The target was 5-formyltetrahydrofolate cyclo-ligase: MNGESRSTLRRQLRAARRSLSPQQQHQASQQLWRQLAQHPLFRRSRHIAFYLANDGEIDPSVLMAHARRLGKHCYLPVITGWPADRMHFQRLVPGQRWVSNRFGIREPLIDPGLQARPWRLDLILMPLVGFDENGNRLGMGGGFYDRTFAFRRRRQHWTGPRLLGLAHHCQKVAQLPTASWDIPLDGIVSDQQIILLR

The starting design was an 81-residue minibinder: NKDIEELEKVLEELNKAAQKVKKDDSDENYRNFWKAFYKFKDKFDKLYRKAKREGESEDVINALKEMKEDVKRLMVYFVMS

Folding the sequences together gives this model.
Amino acid sequence: MNGESRSTLRRQLRAARRSLSPQQQHQASQQLWRQLAQHPLFRRSRHIAFYLANDGEIDPSVLMAHARRLGKHCYLPVITGWPADRMHFQRLVPGQRWVSNRFGIREPLIDPGLQARPWRLDLILMPLVGFDENGNRLGMGGGFYDRTFAFRRRRQHWTGPRLLGLAHHCQKVAQLPTASWDIPLDGIVSDQQIILLR
Amino acid sequence: NKDIEELEKVLEELNKAAQKVKKDDSDENYRNFWKAFYKFKDKFDKLYRKAKREGESEDVINALKEMKEDVKRLMVYFVMS
């Protein structure tokens, strides 16, 4: 397995998820919610980080709305520190204000009083580009999520948040290589299945 | 301000590198993106520190702060896709 093979696979899987129609994306969002709403990992979690779906990513917004109705605290990633090469997570509140920057990105209005470090959360949902049945994954590359969660490797006795990767089923492949820089996940969830790794 | 103009040029290169990764997420394009990012960070840190130390005008300080916020937001968009 080489770097060209992984880059080619990323392009193919990104194209596959981008090709999903709006109706297919909506159905996948509903199925993701059905997959997780009753699962103990989700039900036990009080503090959950989500993401705003982009570039054809499976959209956890239906699940997030459900979590908010249940009184769970829902967070989105924000960049508030410098040099801005890792994330914090900001809790969403009723009447949340949103801003758009000159890059066209919408994000919650920054409020340091609502922010938590990753190790304060119970569950973190993160997007993937690809995965296999054994729980190997393919991220964006560049290692941004891995930079954010590197603390997990240094704290073997830390129980910290559970990490679940989310993807469309069409992003599943037969076999992926393991990259040494990948932070281990506790599971992978698609619109069709849940793969538990711990 | 000439220093500001040079930093904006580096920011433009960073934005271009980010767009290349979005089109083609090869290892080379990722390496170029992070190279551009840390180039911007290093130049920004030096200029901001100098500007604060030397009491630069509020217009210069605000321009620097705005560029910093734009880069922070770029990183969120870049990572979430």
């Amino acid at each position: 397995m080489n770097g060209e093979s992984r880059s080619t696979l990323r392009r193919q899987l990104r194209a596959a998820r981008r090709s999903l129609s709006p109706q297919q994306q909506h159905q996948a969002s509903q199925q993701l919610w059905r997959q997780l709403a009753q699962h103990p990992l989700f039900r036990r979690s009080r503090h959950i980080a989500f993401y705003l779906a982009n570039d054809g990513e499976i959209d956890p917004s239906v699940l997030m709305a459900h979590a908010r109705r249940l009184g769970k605290h829902c967070y989105l990633p924000v960049i508030t520190g410098w040099p801005a090469d890792r994330m914090h997570f900001q809790r969403l509140v009723p009447g949340q204000r949103w801003v758009s920057n000159r890059f066209g990105i919408r994000e919650p209005l920054i409020d340091p009083g609502l922010q938590a470090r990753p190790w304060r959360l119970d569950l973190i949902l993160m997007p993937l580009v690809g995965f296999d049945e054994n729980g190997n994954r393919l991220g964006m590359g560049g290692g941004f999520y891995d930079r954010t969660f590197a603390f997990r490797r240094r704290r073997q006795h830390w129980t910290g948040p559970r990490l679940l990767g989310l993807a469309h089923h069409c992003q599943k492949v037969a076999q992926l290589p393991t990259a040494s820089w990948d932070i281990p996940l506790d599971g992978i969830v698609s619109d069709q299945q849940i793969i538990l790794l711990r | 301000n000439k220093d500001i103009e040079e930093l904006e040029k580096v920011l433009e290169e960073l934005n271009k590198a980010a767009q290349k990764v979005k089109k083609d997420d090869s290892d080379e394009n990722y390496r170029n993106f992070w190279k551009a990012f840390y180039k911007f960070k290093d130049k920004f840190d030096k200029l901001y520190r100098k500007a604060k130390r030397e009491g630069e005008s509020e217009d210069v300080i605000n321009a620097l702060k705005e560029m910093k916020e734009d880069v922070k937001r770029l990183m969120v968009y870049f990572v979430m896709s």

The target site spanned an arginine-rich helix (Arg10, Arg11, Arg14), a stretch from Pro77 to Met87, another from Asn101 to Pro108, and the region from Met140 to Arg147. Every structure and binding outcome here was computed, and none was measured. Below, mutated residues always belong to the binder, and the partners they touch belong to the target.

The first variant combined Asn15Tyr in helix 1 with Val79Ala in helix 3. The starting design had no reliable placement on the target, so neither old residue had known contacts. On a quick computational pass, the pair seemed to help binding, and it became the running best. Tyr15 grazed Arg102 and Phe103, while Ala79 nestled against the target's Ile79, Met87 and Phe144. A small side chain may have fitted that hydrophobic patch more easily, though either mutation could have been responsible.

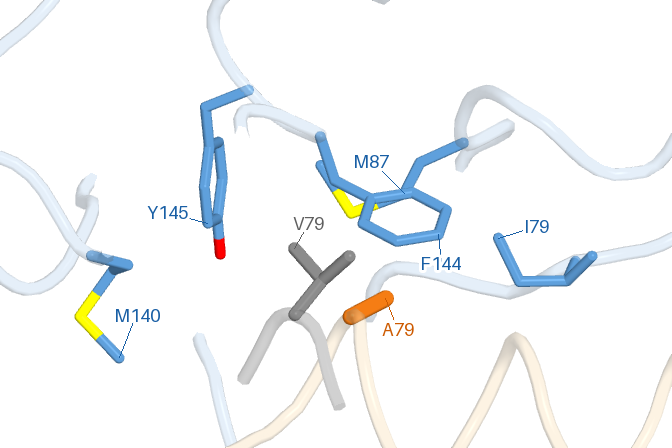
Val79Ala is shown near target Ile79, Met87 and Phe144, with the old side chain gray, the new one orange and target residues blue. Only one of the repeated predictions is pictured each time, with dashes for its possible hydrogen bonds; only those that persist from model to model count as bonds in the text.

Arg73Gln changed a helix 3 residue that lay against Asn101 and Phe103, with a backbone hydrogen bond to Asn101. It was expected to improve binding and was kept. Glutamine preserved those contacts, packed against Arg102 and hydrogen-bonded to its backbone. Removing a positive charge beside that arginine probably helped too.

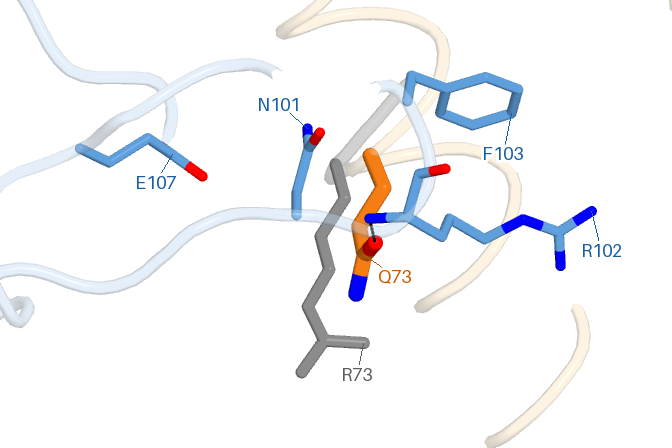
Arg73Gln is shown with target Asn101, Arg102 and Phe103.

Lys68Ser shortened a helix 3 side chain resting on Trp82. The resulting binder was predicted to be comparable to the running best and was not adopted. Serine still touched Trp82, suggesting that lysine's length and charge added little.

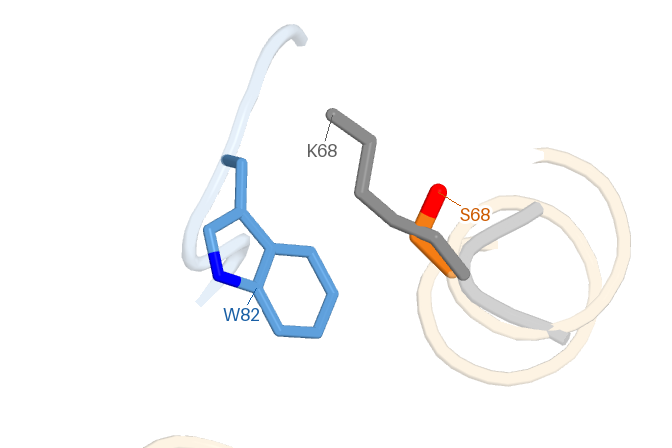
Lys68Ser is shown with target Trp82.

Phe78Met replaced a helix 3 ring that only brushed Phe144. In the model it seemed to help binding, and it was carried forward. Methionine packed properly against Phe144, perhaps because its flexible chain could adapt to the ring. Nearby, binder Lys72 shifted from Ala84 to Thr80, and Ala79 lost contact with target Ile79.

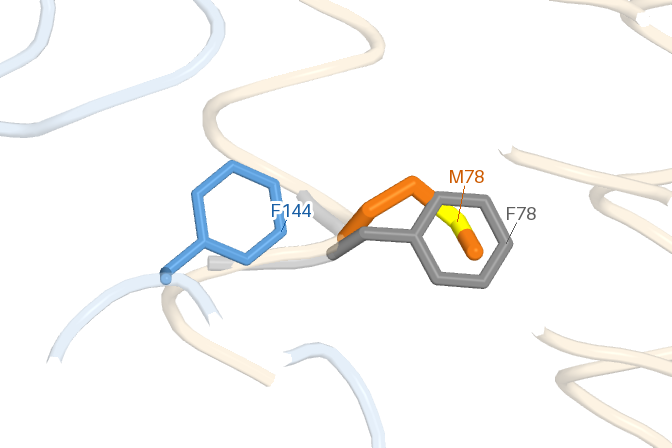
Phe78Met is shown with target Phe144.

Asp27Gly removed a helix 2 carboxylate that formed salt bridges with Arg6 and Arg10. It was expected to weaken binding and was dropped. Glycine made no lasting contact. The lost charge pairing was a likely cause, and glycine also tends to destabilize helices.

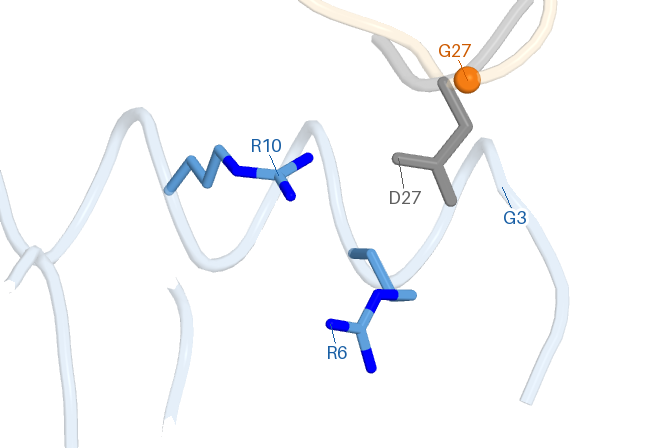
Asp27Gly is shown with target Arg6 and Arg10.

The next variant combined Tyr30Trp and Phe37His in helix 2 with Val76Tyr in helix 3. Tyr30 had lain on Gly141 and Gly142 and hydrogen-bonded to the Met140 backbone; Phe37 had touched Pro83; Val76 had touched Ile79, Ile105 and Glu107. This binder was a stronger predicted hit and became the running best. Trp30 gave up its hydrogen bond but reached Phe144. His37 added packing and a hydrogen bond to the Ala84 backbone, while Tyr76 added Val78 and a hydrogen bond to the Arg106 backbone. Rings that both pack and bond plausibly suited these exposed backbone groups, although no mutation was tested alone.

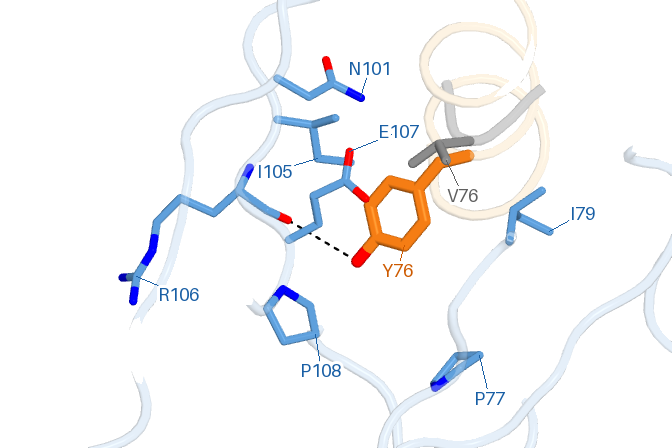
Val76Tyr is shown with target Ile79, Ile105, Arg106 and Glu107.

Met75Arg and Tyr77His altered helix 3, where Met75 sat against Ala84 and Phe144, and Tyr77 against Phe103 and Ile105. Computationally, the pair seemed to hurt binding badly, and it was discarded. Arg75 gained Ile79 and a hydrogen bond to the Ala84 backbone, but the binder's His37 lost its hold on Ala84, and His77 no longer reached Ile105. A charge in greasy surroundings, a smaller ring, or both could have explained the drop.

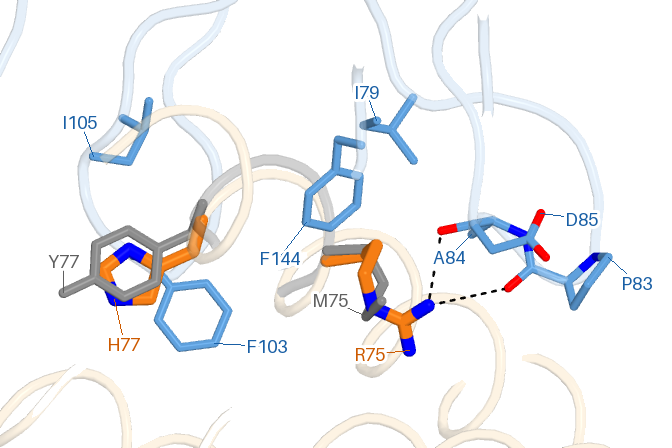
Met75Arg and Tyr77His are shown with target Ile79, Ala84, Phe103, Ile105 and Phe144.

Ser26Thr, Asp27Glu and Met78Phe came together. The loop residue Ser26 had skimmed Ser7, Asp27 had paired with Arg6, and Met78 had packed on Phe144. The set was expected to leave binding as it was and was not kept. Thr26 and Glu27 made only glancing contacts, while Phe78 now packed against Phe144. New salt bridges from binder Asp24 to Arg11 and Asp25 to Arg10 may have offset those lost to Arg6 and Arg14. Methionine's earlier advantage at position 78 may have depended on its surroundings, or been masked here.

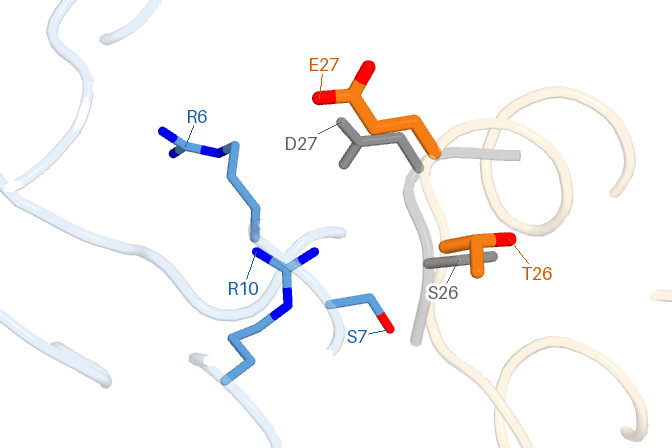
Asp27Glu and Ser26Thr are shown with target Arg6, Ser7 and Arg10.

Gln73Tyr, Leu74Gln and Met75Leu changed consecutive helix 3 residues. Gln73 had hydrogen-bonded to Asn101 and Arg102, Leu74 had leaned on Phe103, and Met75 had bridged Ala84 and Phe144. This binder was a far weaker predicted hit and was set aside. Tyr73 lost the hydrogen bonds, Gln74 scarcely met Phe103, and Leu75 fell short of Phe144. Polar anchoring and hydrophobic packing thus thinned together, which probably accounted for the large loss.

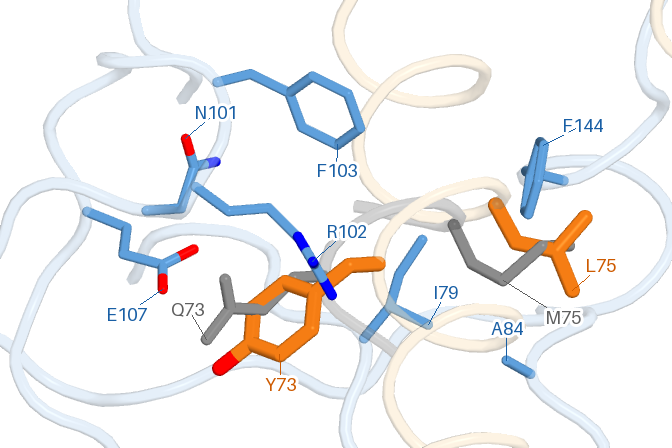
Gln73Tyr and Met75Leu are shown with target Ala84, Asn101, Arg102, Phe103 and Phe144.

Phe40Val, Asp70Gln and Tyr77Trp followed. Phe40 in helix 2 had touched Trp82, Asp70 in helix 3 had formed a salt bridge with Arg102, and Tyr77 had covered Phe103 and Ile105. The modelled combination seemed binding-neutral, so the running best stood. Val40 lost contact, Gln70 hydrogen-bonded to Arg102, and Trp77 retained both hydrophobic partners. The latter two apparently served as adequate substitutes.

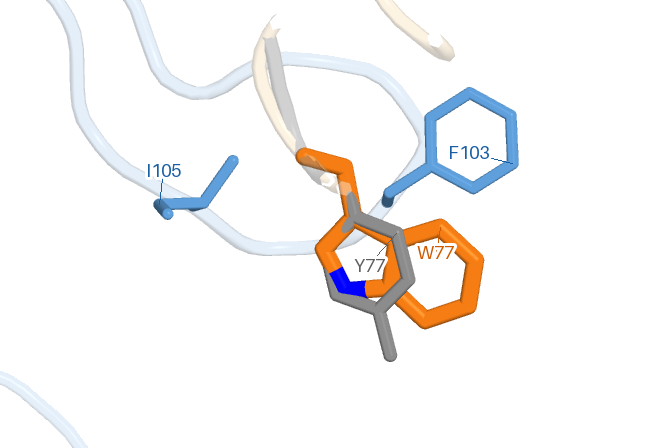
Tyr77Trp is shown with target Phe103 and Ile105.

Another variant joined Lys41Tyr and Asp45Asn in helix 2 with Lys72Leu and Leu74Ile in helix 3. Lys41 had touched Trp82 and Pro83, Asp45 had hydrogen-bonded to Trp82, Lys72 had touched Trp82 and bonded to the Thr80 backbone, and Leu74 had met Phe103. These mutations were expected to improve binding, and all were kept. The partners stayed the same, except that Leu72 lacked the Thr80 bond; binder Ala79 also regained target Ile79. The contacts alone explained little, but uncharged neighbours may have buried the Trp82 ring more favorably.

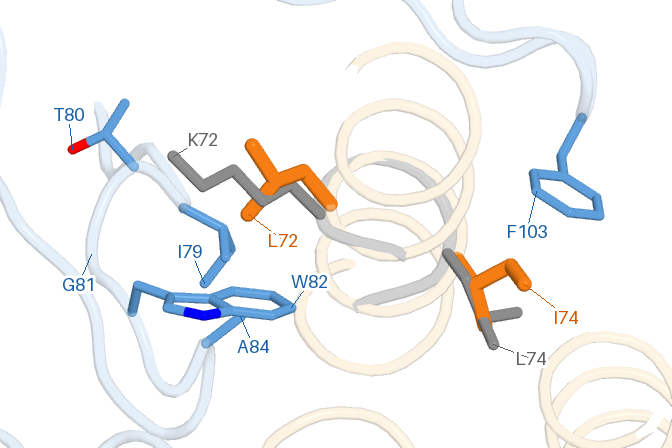
Lys72Leu and Leu74Ile are shown with target Thr80, Trp82 and Phe103.

Ser81Asn changed the binder's last residue, which lightly touched Asn54 and Met140. This binder was a comparable predicted hit and was not retained. Asn81 hydrogen-bonded to Asn54, but binder Gln73 and Tyr76 lost bonds to Asn101 and Arg106, possibly cancelling the gain.

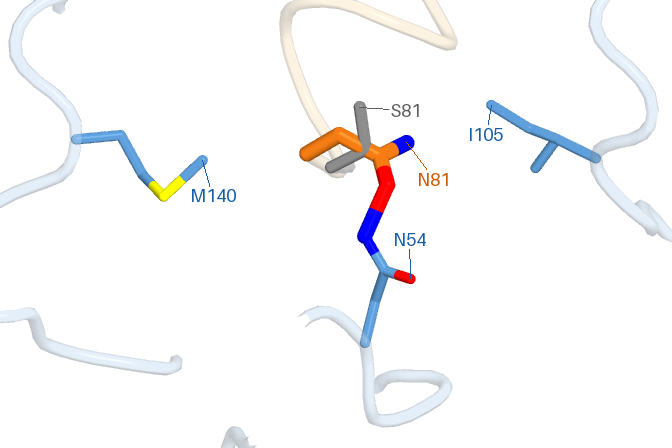
Ser81Asn is shown with target Asn54 and Met140.

Asp25Gln, Phe44Asn, Met78Lys and Ala79Gln were tried as a group. Asp25 had contacted Arg10 and formed a salt bridge with Arg14, Phe44 in helix 2 had rested on Trp82, Met78 on Phe144, and Ala79 on Ile79 and Phe144. In the prediction they seemed to hurt binding, and none was kept. Gln25 traded the salt bridge for a hydrogen bond, Asn44 still touched Trp82, Lys78 drew back from Phe144, and Gln79 spread onto Pro77 and Met87. Polar groups on hydrophobic surfaces and the lost charge pair probably outweighed the added contacts.

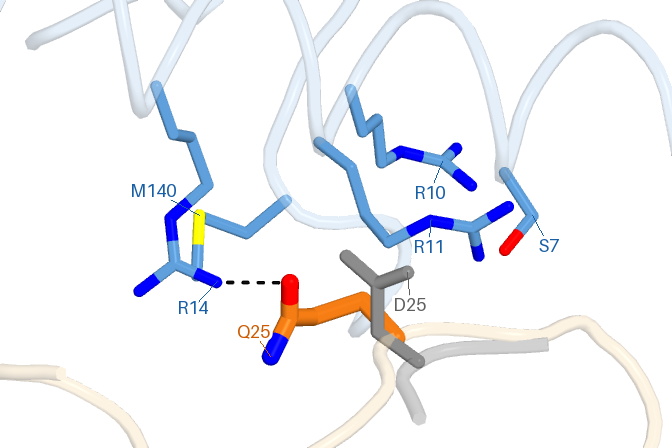
Asp25Gln is shown with target Arg10, Arg14 and Met140.

Phe44Met on its own replaced that ring beside Trp82. It was expected to leave binding unchanged and was not adopted. Methionine also packed on Trp82, so aromaticity appeared unnecessary there.

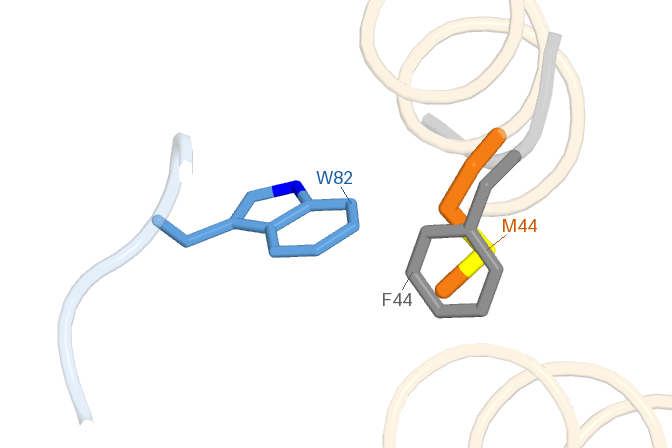
Phe44Met is shown with target Trp82.

Ala79Gly removed the methyl group facing target Ile79 and Phe144. This binder was predicted to match the running best, which stayed in place. Glycine merely grazed Met140 and Phe144, suggesting that alanine's own packing contributed little.

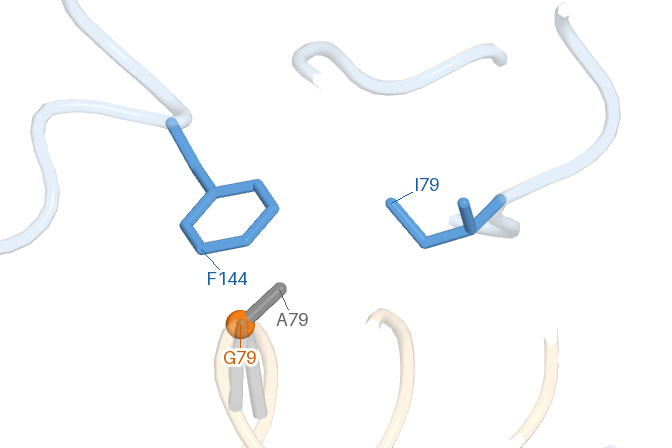
Ala79Gly is shown with target Ile79 and Phe144.

The best design overall was the variant that introduced Lys41Tyr, Asp45Asn, Lys72Leu and Leu74Ile, on top of Asn15Tyr, Val79Ala, Arg73Gln, Phe78Met, Tyr30Trp, Phe37His and Val76Tyr. It was predicted to bind far better than the start, with a confidently modelled interface.

Its sequence was: NKDIEELEKVLEELYKAAQKVKKDDSDENWRNFWKAHYKFYDKFNKLYRKAKREGESEDVINALKEMKEDVLQIMYYMAMS

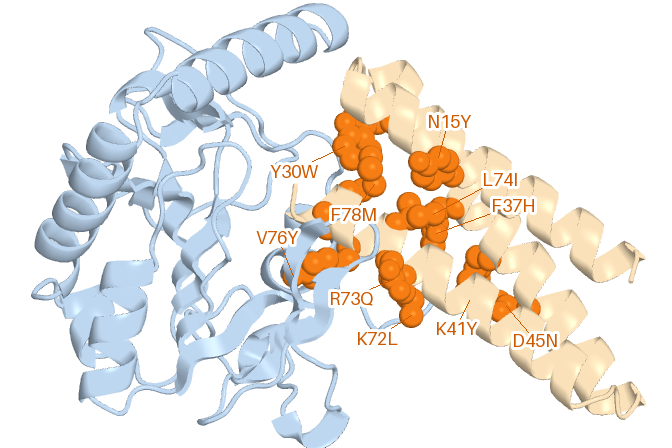
The whole final complex is shown with the target pale blue, the binder pale orange and side chains that differ from the start as orange spheres.

The predictions favored hydrophobic cover over the target's exposed aromatic rings. Binder Trp30, Trp34, Met75 and Met78 gathered around Phe144, with a small residue sufficient at 79. Tyr41, Leu72 and a nonpolar residue at 44 enclosed Trp82, while Ile74 and a large aromatic at 77 covered Phe103. Around these patches, the favored designs bonded to target backbone through His37, Gln73 and Tyr76, and offered acidic residues at 24, 25 and 27 to the arginine-rich helix. The predictions argued against glycine at 27 and arginine at 73. With less certainty, because the mutations came in groups, they also disfavored losing the hydrogen bonds at 73, replacing Met75, shrinking the ring at 77, or putting polar or charged side chains at 74 and 78.